Mutations in an antibody Fv modelled against a Sphingomonas YdhG-like protein

The target was a YdhG-like domain-containing protein from Sphingomonas.

Target sequence: MCGGTLSGDIAARLADARRLVRAAWPGAVERSLKRSEGQTFLYAASATGAAVLRLVVDPPNLILHFAEGVRLSDPLCLLQGEGRRGRYICLGSPRIRDDGDVSALIHAAVAGMEPGG

Starting VH and VL sequences, each numbered sequentially: VH: DVQLQESGPSLVKPSQTLSLTCSVTGDEITEFDYSWIRKFPGNRLEYMGFVDFEGNVYYNPSLKSRISITRDTSKNQYYLDLNSVTTEDTATYYCANRNLYYWGQGTLVTVSA VL: DIVLTQSPATLSVTPGNSVSLSCRASQSVSGYLHWYQQKSHESPRLLIKYASYSMSGIPSRFSGSGSGTDFTLSINSVETEDFGMYFCQQGYTNLYTFGGGTKLEIK

Computed backbone of the complex, before any changes:
């Protein structure tokens, strides 16, 4: 759950989250967008491809957004959002048991990419 | 820095469509999500909806039959259309980013015969 | 809709004294509760996000606490520039809702 939750150093948690994405998707191309209040990291199959997922820095929270999240199997009900396609999780949520829960969603998102895209 | 600025008419007649533009600078609207909010006389704030970075929309259910949020990515602008307005739609209208961290300065729209 | 009830509606305070503003949600919003200040003829200014995280540039005399349904904004040693309206807002659902506001005024 986001908001009000105690979390560690946001910088250390961000570094851990970026490593987790790279471990789950070694071929990802990462781009960053910087804002006055934080950063967003976009992950795609190519430098010009659409982002499959985004890591959003919104202190004190880290948010992982899945562009096609509506298609993902989510037996633990970690995904939030009511958009037509996208869904997100808060990496500080107490419903996340360990990194494996997050990795499973990332693997599912990568496996669901359209061929050729 | 991110800046948002509302523009449009300040007076709209009942039954017409209220149309507003939000001009965004400092961010690309293809990368982030944006909202419309209004503040009625008497200090009541109402969230109207958002458009996400892919162009998908969410609308307040109380407005769903009358509201349209669209965008023009080549101009880095997004828009509010509110159909069939009545005097109850008189308010100050704000654009903001989705999380409401950055707000425009607001524009008062009066609906009057 | 998630209803946010702010109390008191008006709070009169002598500068230098401390105050607490209440926001209660009709159902749990977890920690997705944000506080805004709005002075006359200005747009709302975000003070505190996620119940207790202070935005950059906000004076340290502002602090937030709470989770679930009960939230508090505290202002220690109120200054004359603090007078105006204060709103809470929940972001737990896509249909964001706001409290009715608390007017902070000079006693």
């Amino acid at each position: 759950m986001c908001g009000g939750t105690l979390s560690g150093d946001i910088a250390a948690r961000l570094a851990d989250a970026r490593r987790l994405v790279r471990a789950a998707w070694p071929g990802a191309v990462e781009r960053s967008l910087k804002r006055s209040e934080g950063q967003t990291f976009l992950y795609a199959a190519s430098a010009t491809g659409a982002a499959v997922l985004r890591l959003v820095v919104d202190p004190p929270n880290l948010i992982l957004h899945f562009a096609e999240g509506v298609r993902l199997s989510d037996p633990l009900c970690l995904l939030q959002g009511e958009g037509r396609r996208g869904r997100y999780i808060c990496l500080g949520s107490p419903r996340i048991r360990d990194d494996g829960d997050v990795s499973a969603l990332i693997h599912a998102a990568v496996a669901g990419m359209e061929p050729g895209g | 820095d991110v800046q948002l600025q509302e523009s449009g008419p300040s007076l709209v007649k009942p039954s017409q469509t209220l149309s507003l533009t939000c001009s965004v600078t400092g961010d690309e609207i293809t990368e982030f999500d944006y909202s419309w909010i209004r503040k009625f006389p008497g200090n009541r704030l109402e969230y109207m909806g958002f458009v996400d970075f892919e162009g998908n929309v969410y609308y307040n259910p109380s407005l769903k039959s009358r509201i349209s949020i669209t965008r023009d990515t080549s101009k880095n602008q997004y828009y509010l259309d509110l159909n069939s307005v009545t005097t109850e739609d008189t308010a100050t209208y704000y654009c903001a980013n989705r999380n409401l961290y950055y707000w425009g300065q607001g524009t008062l729209v009066t609906v009057s015969a | 809709d998630i209803v946010l009830t702010q109390s008191p509606a008006t709070l009169s305070v002598t500068p230098g004294n401390s105050v607490s503003l209440s926001c209660r949600a009709s159902q749990s919003v977890s920690g997705y509760l944000h506080w805004y200040q709005q002075k006359s003829h200005e747009s709302p200014r975000l003070l505190i996000k996620y119940a207790s995280y202070s935005m950059s540039g906000i004076p340290s005399r502002f602090s937030g606490s709470g989770s679930g349904t009960d939230f508090t904004l505290s202002i220690n040693s109120v200054e004359t520039e603090d007078f105006g309206m204060y709103f809470c807002q929940q972001g737990y659902t896509n249909l964001y809702t706001f409290g009715g506001g608390t007017k902070l005024e000079i006693k």

All structures and outcomes were computational predictions, and none was measured in the laboratory.

With VH Tyr101→Asn in CDR-H3, the binder's engagement with the target was predicted to be severely impaired. In the starting design, this tyrosine had rested against target Asp58 and hydrogen-bonded to it, whereas the variant could not be placed reliably on the target. Asparagine can also form hydrogen bonds, so the loss of the ring's reach and surface was a plausible cause. The starting design remained the running best.

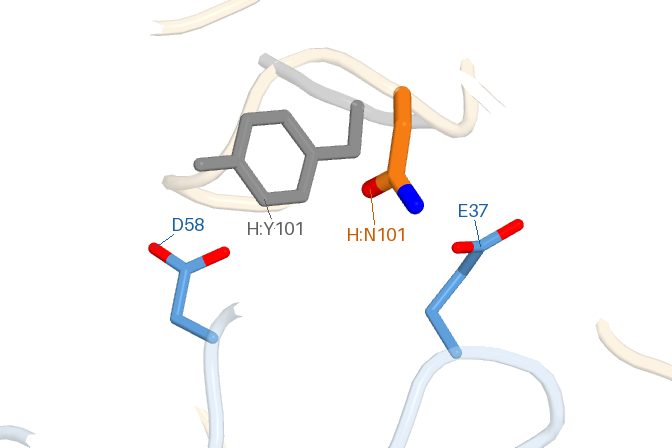
VH Tyr101→Asn, overlaid on the earlier design's pose near target Glu37 and Asp58, with the old side chain gray, the new one orange and target residues blue. In every panel, a dashed line is a polar contact in that particular model; the text follows the consensus of the predictions, so the two can differ.

The variant combining VL Gly31→Gln in CDR-L1 with VL Met55→Val in CDR-L2 was predicted to bind far worse and was discarded. VL Gly31 had only grazed target Cys2 and Gly3, and VL Met55 had made no consistent contact. The variant gave no dependable complex, and these sparse contacts did not show which mutation was responsible.

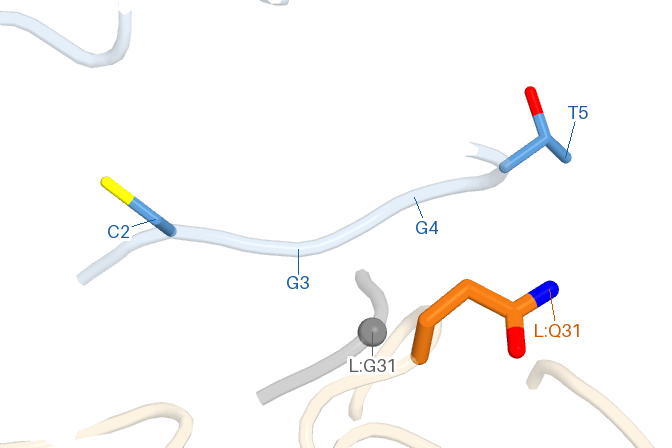
VL Gly31→Gln, with target Cys2, Gly3, Gly4 and Thr5.

Carrying VL Gly31→Trp alone, the binder was greatly impaired in predicted binding relative to the running best, and the mutation was dropped. Glycine had lain at the edge of the target's N-terminal loop, and with tryptophan no convincing binding mode emerged. The broad, rigid indole may have been hard to accommodate beside target Cys2 and Gly3.

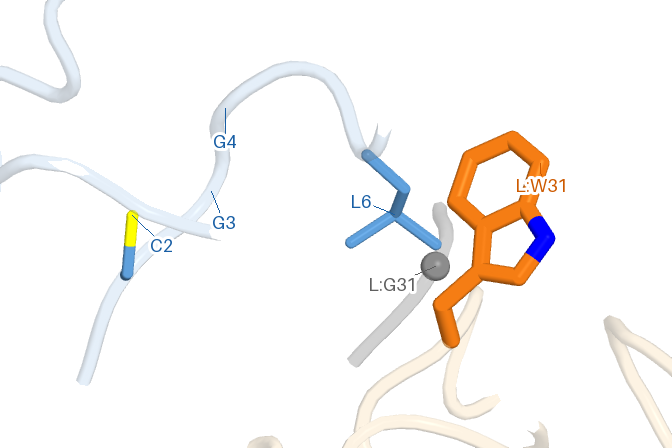
VL Gly31→Trp, with target Cys2, Gly3, Gly4 and Leu6.

The binder with VL Ser56→Phe in CDR-L2 was predicted to underperform the running best by a wide margin and was not kept. The serine had no regular partner on the target, and the variant's placement was uncertain, so the contacts did not explain why a large hydrophobic ring fared so poorly here.

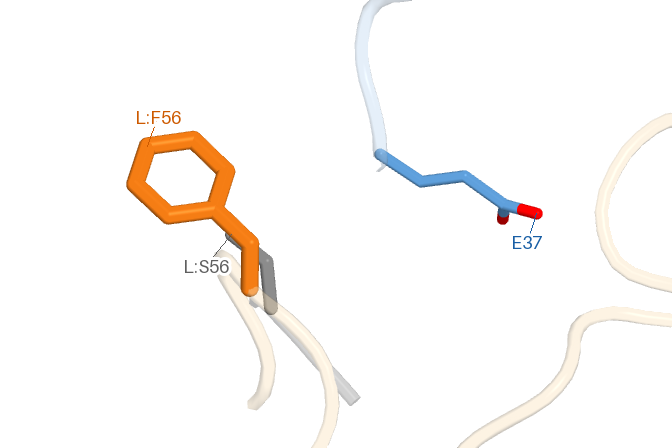
VL Ser56→Phe, with target Glu37.

Introducing VH Asn56→Asp into CDR-H2 raised the binder's predicted affinity. Asparagine had only brushed target Arg84 and Arg85, whereas aspartate formed a salt bridge with Arg84. A negative charge on a side chain of nearly the same shape probably suited this basic loop. Elsewhere, VH Asp1 gained a hydrogen bond to target Ser36, and VL Tyr32 lost one to the backbone of target Cys2. This variant became the running best.

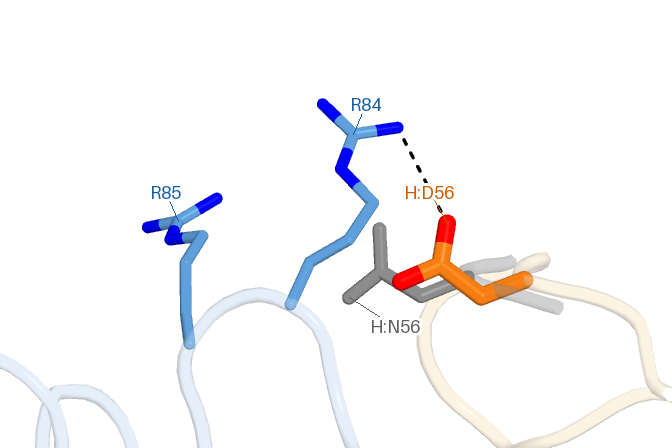
VH Asn56→Asp, with target Arg84 and Arg85.

After VH Phe53→Trp in CDR-H2, the complex was expected to form about as readily as before. Phenylalanine had lain against target His65, while tryptophan lay against target Arg54 and Ala67. The larger ring appeared to trade one surface for another without net benefit, and phenylalanine was retained.

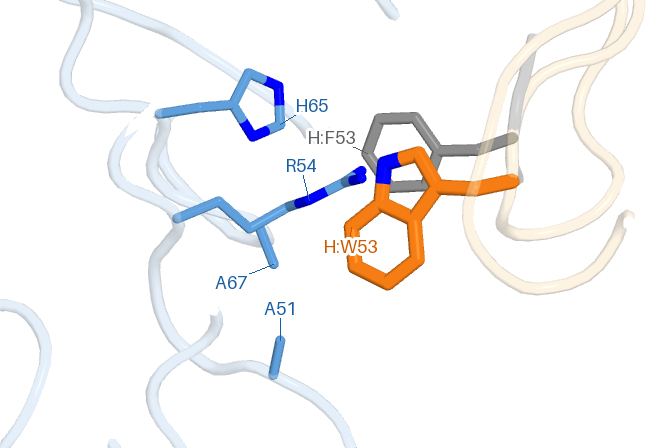
VH Phe53→Trp, with target Ala51, Arg54, His65 and Ala67.

When the binder took on VH Tyr101→Asn together with VL Tyr50→Asn in CDR-L2, its modelled engagement was greatly weakened, and neither mutation was kept. In the running best, VH Tyr101 only skimmed target Glu37, but VL Tyr50 contacted target Cys2, Gly3, Asp58 and Asn61 and hydrogen-bonded to Asp58. The variant found no reliable orientation. Removing a ring that spanned these segments may have been costly, but VH Tyr101→Asn had already been damaging alone, so the effect of VL Tyr50→Asn could not be separated.

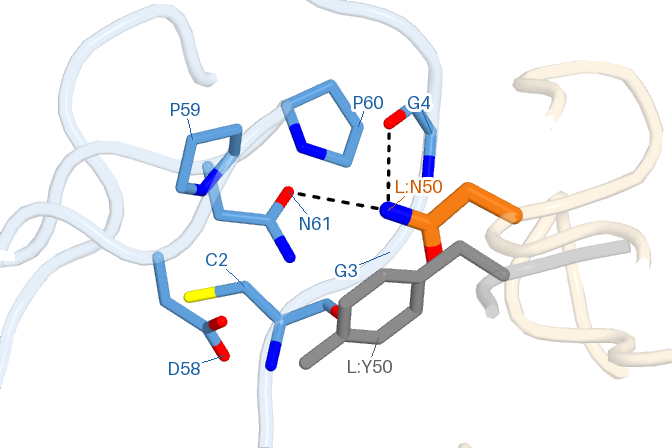
VL Tyr50→Asn, with target Cys2 to Gly4 and Asp58 to Asn61.

The variant pairing VL Tyr32→Arg in CDR-L1 with VL Tyr53→Ala in CDR-L2 was predicted to bind about as well as the running best. VL Tyr32 had covered target Met1, Cys2 and Gly3, hydrogen-bonding to the backbone of Met1 and Gly3. Arginine stayed against Met1 and Cys2 and hydrogen-bonded to the Cys2 backbone and to target Gln80 and Tyr88. VL Tyr53 had rested on target Pro59 and Pro60, whereas alanine scarcely reached Pro60. VL Asn94 also gained a backbone hydrogen bond to target Glu82. The new polar contacts may have offset the lost proline packing, although neither mutation was tested alone. Both tyrosines were retained.

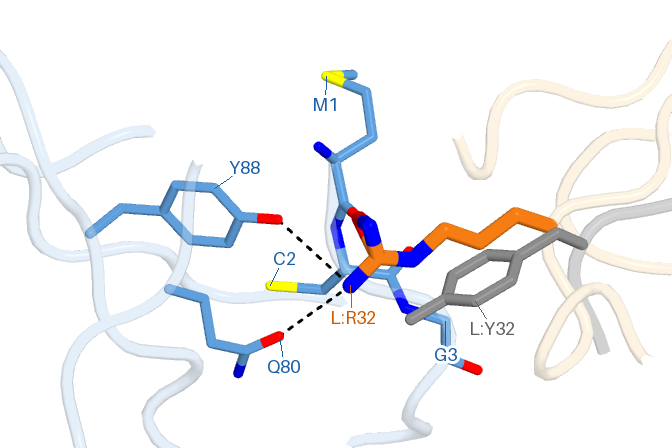
VL Tyr32→Arg, with target Met1, Cys2, Gly3, Gln80 and Tyr88.

Carrying VH Glu31→Gln in CDR-H1, the binder was improved in predicted binding and became the running best. Glutamate had formed salt bridges with target Arg31 and Arg54. Glutamine gave these up, kept the contact with target Leu33 and the backbone hydrogen bond to Arg54, and made a further hydrogen bond to Arg54. A neutral amide may have been easier to shield from water beside the leucine than a carboxylate, even with arginines close by.

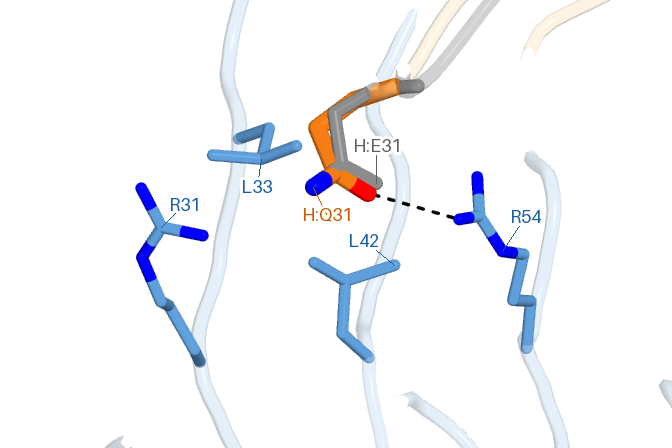
VH Glu31→Gln, with target Arg31, Leu33, Leu42 and Arg54.

The binder with VH Glu28→Asp in CDR-H1 roughly matched the running best in computed binding. Glutamate had formed a salt bridge with target Arg31, while the shorter aspartate made no lasting contact. That bridge therefore seemed to contribute little, as is common for ion pairs exposed to water. Glutamate was retained.

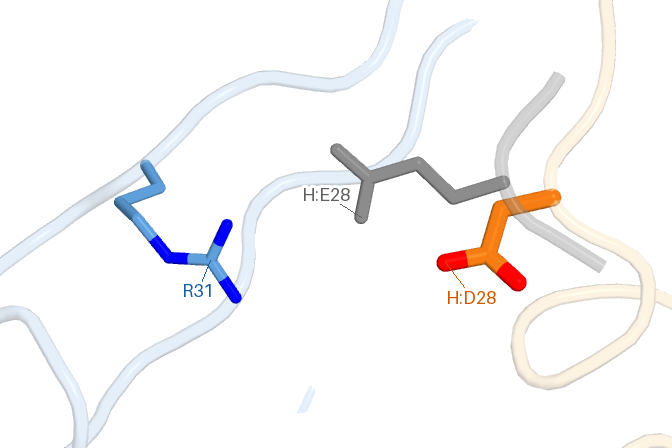
VH Glu28→Asp, with target Arg31.

Introducing VH Thr30→Gly in CDR-H1 together with VL Met55→Leu in CDR-L2 raised the predicted affinity, and both mutations were carried forward. Threonine had made marginal contact with target Arg54, and glycine made none that persisted. VL Met55 by now lay against target Glu37, as did the leucine that replaced it. The contacts thus offered no clear explanation. Glycine might have relaxed its loop, or leucine might have fitted more firmly than flexible methionine, but neither could be credited alone.

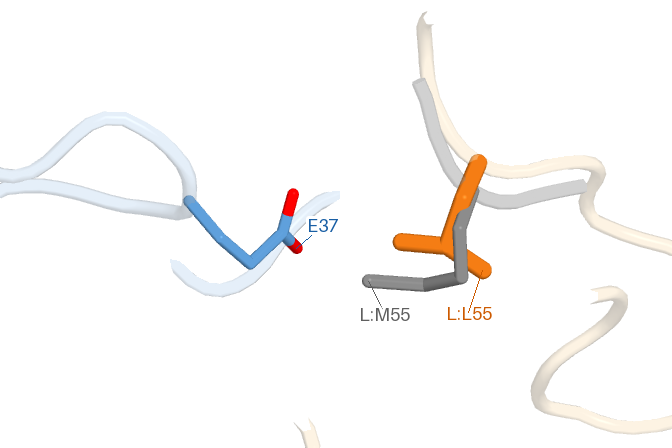
VL Met55→Leu, with target Glu37.

After VH Phe53→Tyr and VH Tyr101→His, the complex was expected to form less readily, and the running best was unchanged. VH Phe53 had contacted target Arg54 and His65, but tyrosine kept only Arg54. VH His101 lay against target Glu37, as the tyrosine before it had. Elsewhere, VH Tyr102 lost its packing against Glu37, VL Lys49 its salt bridge to Glu37, and VL Tyr50 its hydrogen bond to target Asp58. New contacts from VH Asp1, VH Glu54 and VL Ser56 to target Arg35, Arg85 and Glu37, respectively, apparently did not compensate. Either mutation could have unsettled the network around the target's acidic residues.

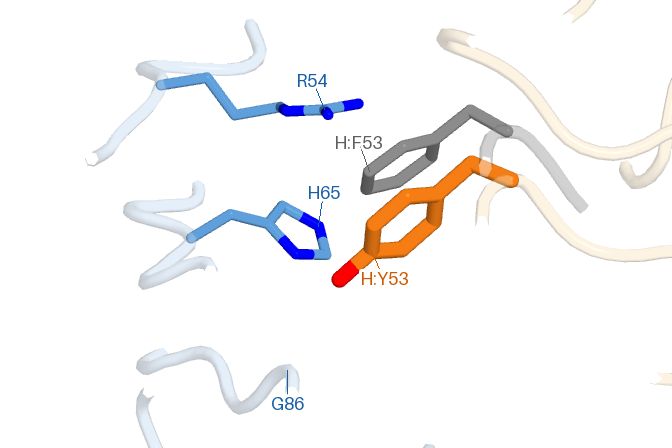
VH Phe53→Tyr, with target Arg54, His65 and Gly86.

With VL Gly31→Arg, engagement with the target was predicted to be preserved. Glycine had no stable contact in the running best, arginine just reached target Gly3, and VH Tyr102 lost its packing against target Glu37. Unlike tryptophan, the flexible arginine may have been able to bend aside, although the two were tested in different backgrounds. The mutation was not adopted.

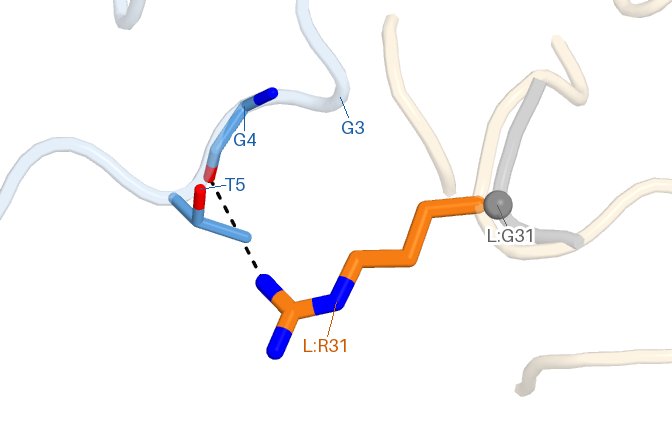
VL Gly31→Arg, with target Gly3, Gly4 and Thr5.

The VH Tyr58→Phe variant, altered in CDR-H2, was predicted to bind about the same and was not carried forward. Neither ring engaged the target consistently, which suggested that the hydroxyl was dispensable. VH Tyr102 lost its packing against target Glu37 and VL Tyr50 its hydrogen bond to target Asn61, without evident cost.

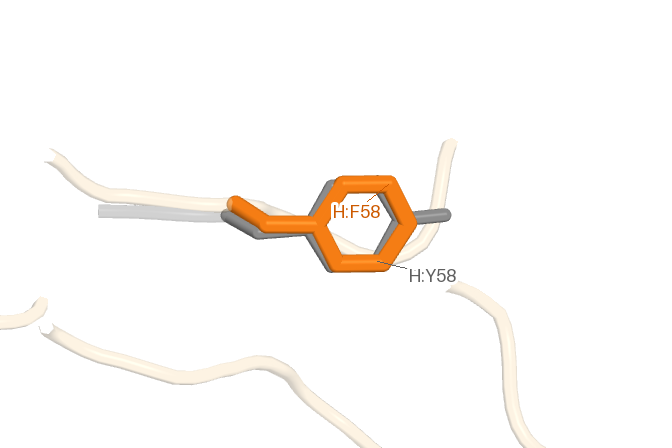
VH Tyr58→Phe, with no target residue close enough to be drawn.

Carrying both VH Tyr58→Phe and VL Gly31→Arg, the binder was essentially unchanged in predicted binding, and the running best stood. Neither original residue had held a persistent contact. Phenylalanine again stayed clear of the target and arginine only grazed target Gly3, consistent with each mutation's neutral result alone.

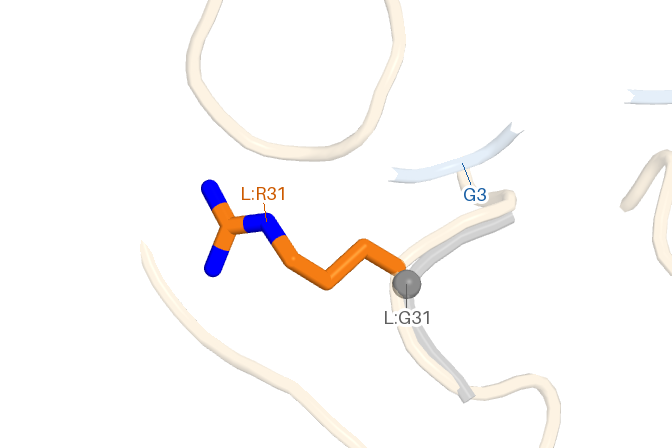
VL Gly31→Arg, with target Gly3.

The best design overall carried VH Thr30→Gly, VH Glu31→Gln, VH Asn56→Asp and VL Met55→Leu. It was predicted to bind far better than the starting design, and its interface was modelled with confidence.

Final VH and VL sequences: VH: DVQLQESGPSLVKPSQTLSLTCSVTGDEIGQFDYSWIRKFPGNRLEYMGFVDFEGDVYYNPSLKSRISITRDTSKNQYYLDLNSVTTEDTATYYCANRNLYYWGQGTLVTVSA VL: DIVLTQSPATLSVTPGNSVSLSCRASQSVSGYLHWYQQKSHESPRLLIKYASYSLSGIPSRFSGSGSGTDFTLSINSVETEDFGMYFCQQGYTNLYTFGGGTKLEIK

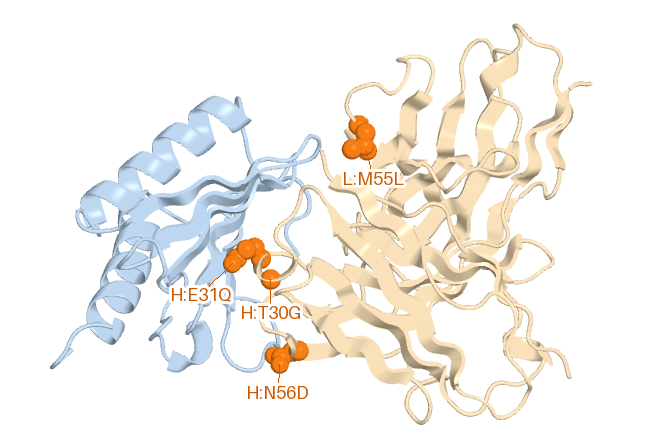
The whole final complex, with the target pale blue, the binder pale orange and side chains that differ from the start shown as orange spheres.

Taken together, the predictions favored acidic side chains facing the target's loop arginines, with VH Asp27 at Arg35, VH Glu54 at Arg85 and VH Asp56 at Arg84, although only the last was tested directly. On the target's strands, they favored neutral VH Gln31 over glutamate beside Leu33, Leu42 and Arg54. Aromatic packing came from VH Phe32 against target Leu33, Arg35 and Thr40, and from VH Phe53 against target Arg54 and His65, where tryptophan was also tolerated. VH Tyr101, VH Tyr102 and VL Leu55 surrounded target Glu37, and the positive charge of VL Lys49 paired with target Glu37 and Asp58. Tyrosines supplied much of the remaining surface, with VL Tyr32 on the target's N terminus and VL Tyr50 and Tyr53 along target Asp58 to Asn61.

The predictions argued against asparagine at VH 101, tryptophan at VL 31 and phenylalanine at VL 56, the latter two showing that positions with little target contact were not always free to change. VL Gln31 with VL Val55, VL Asn50 with VH Asn101, and VH Tyr53 with VH His101 were disfavored as pairs.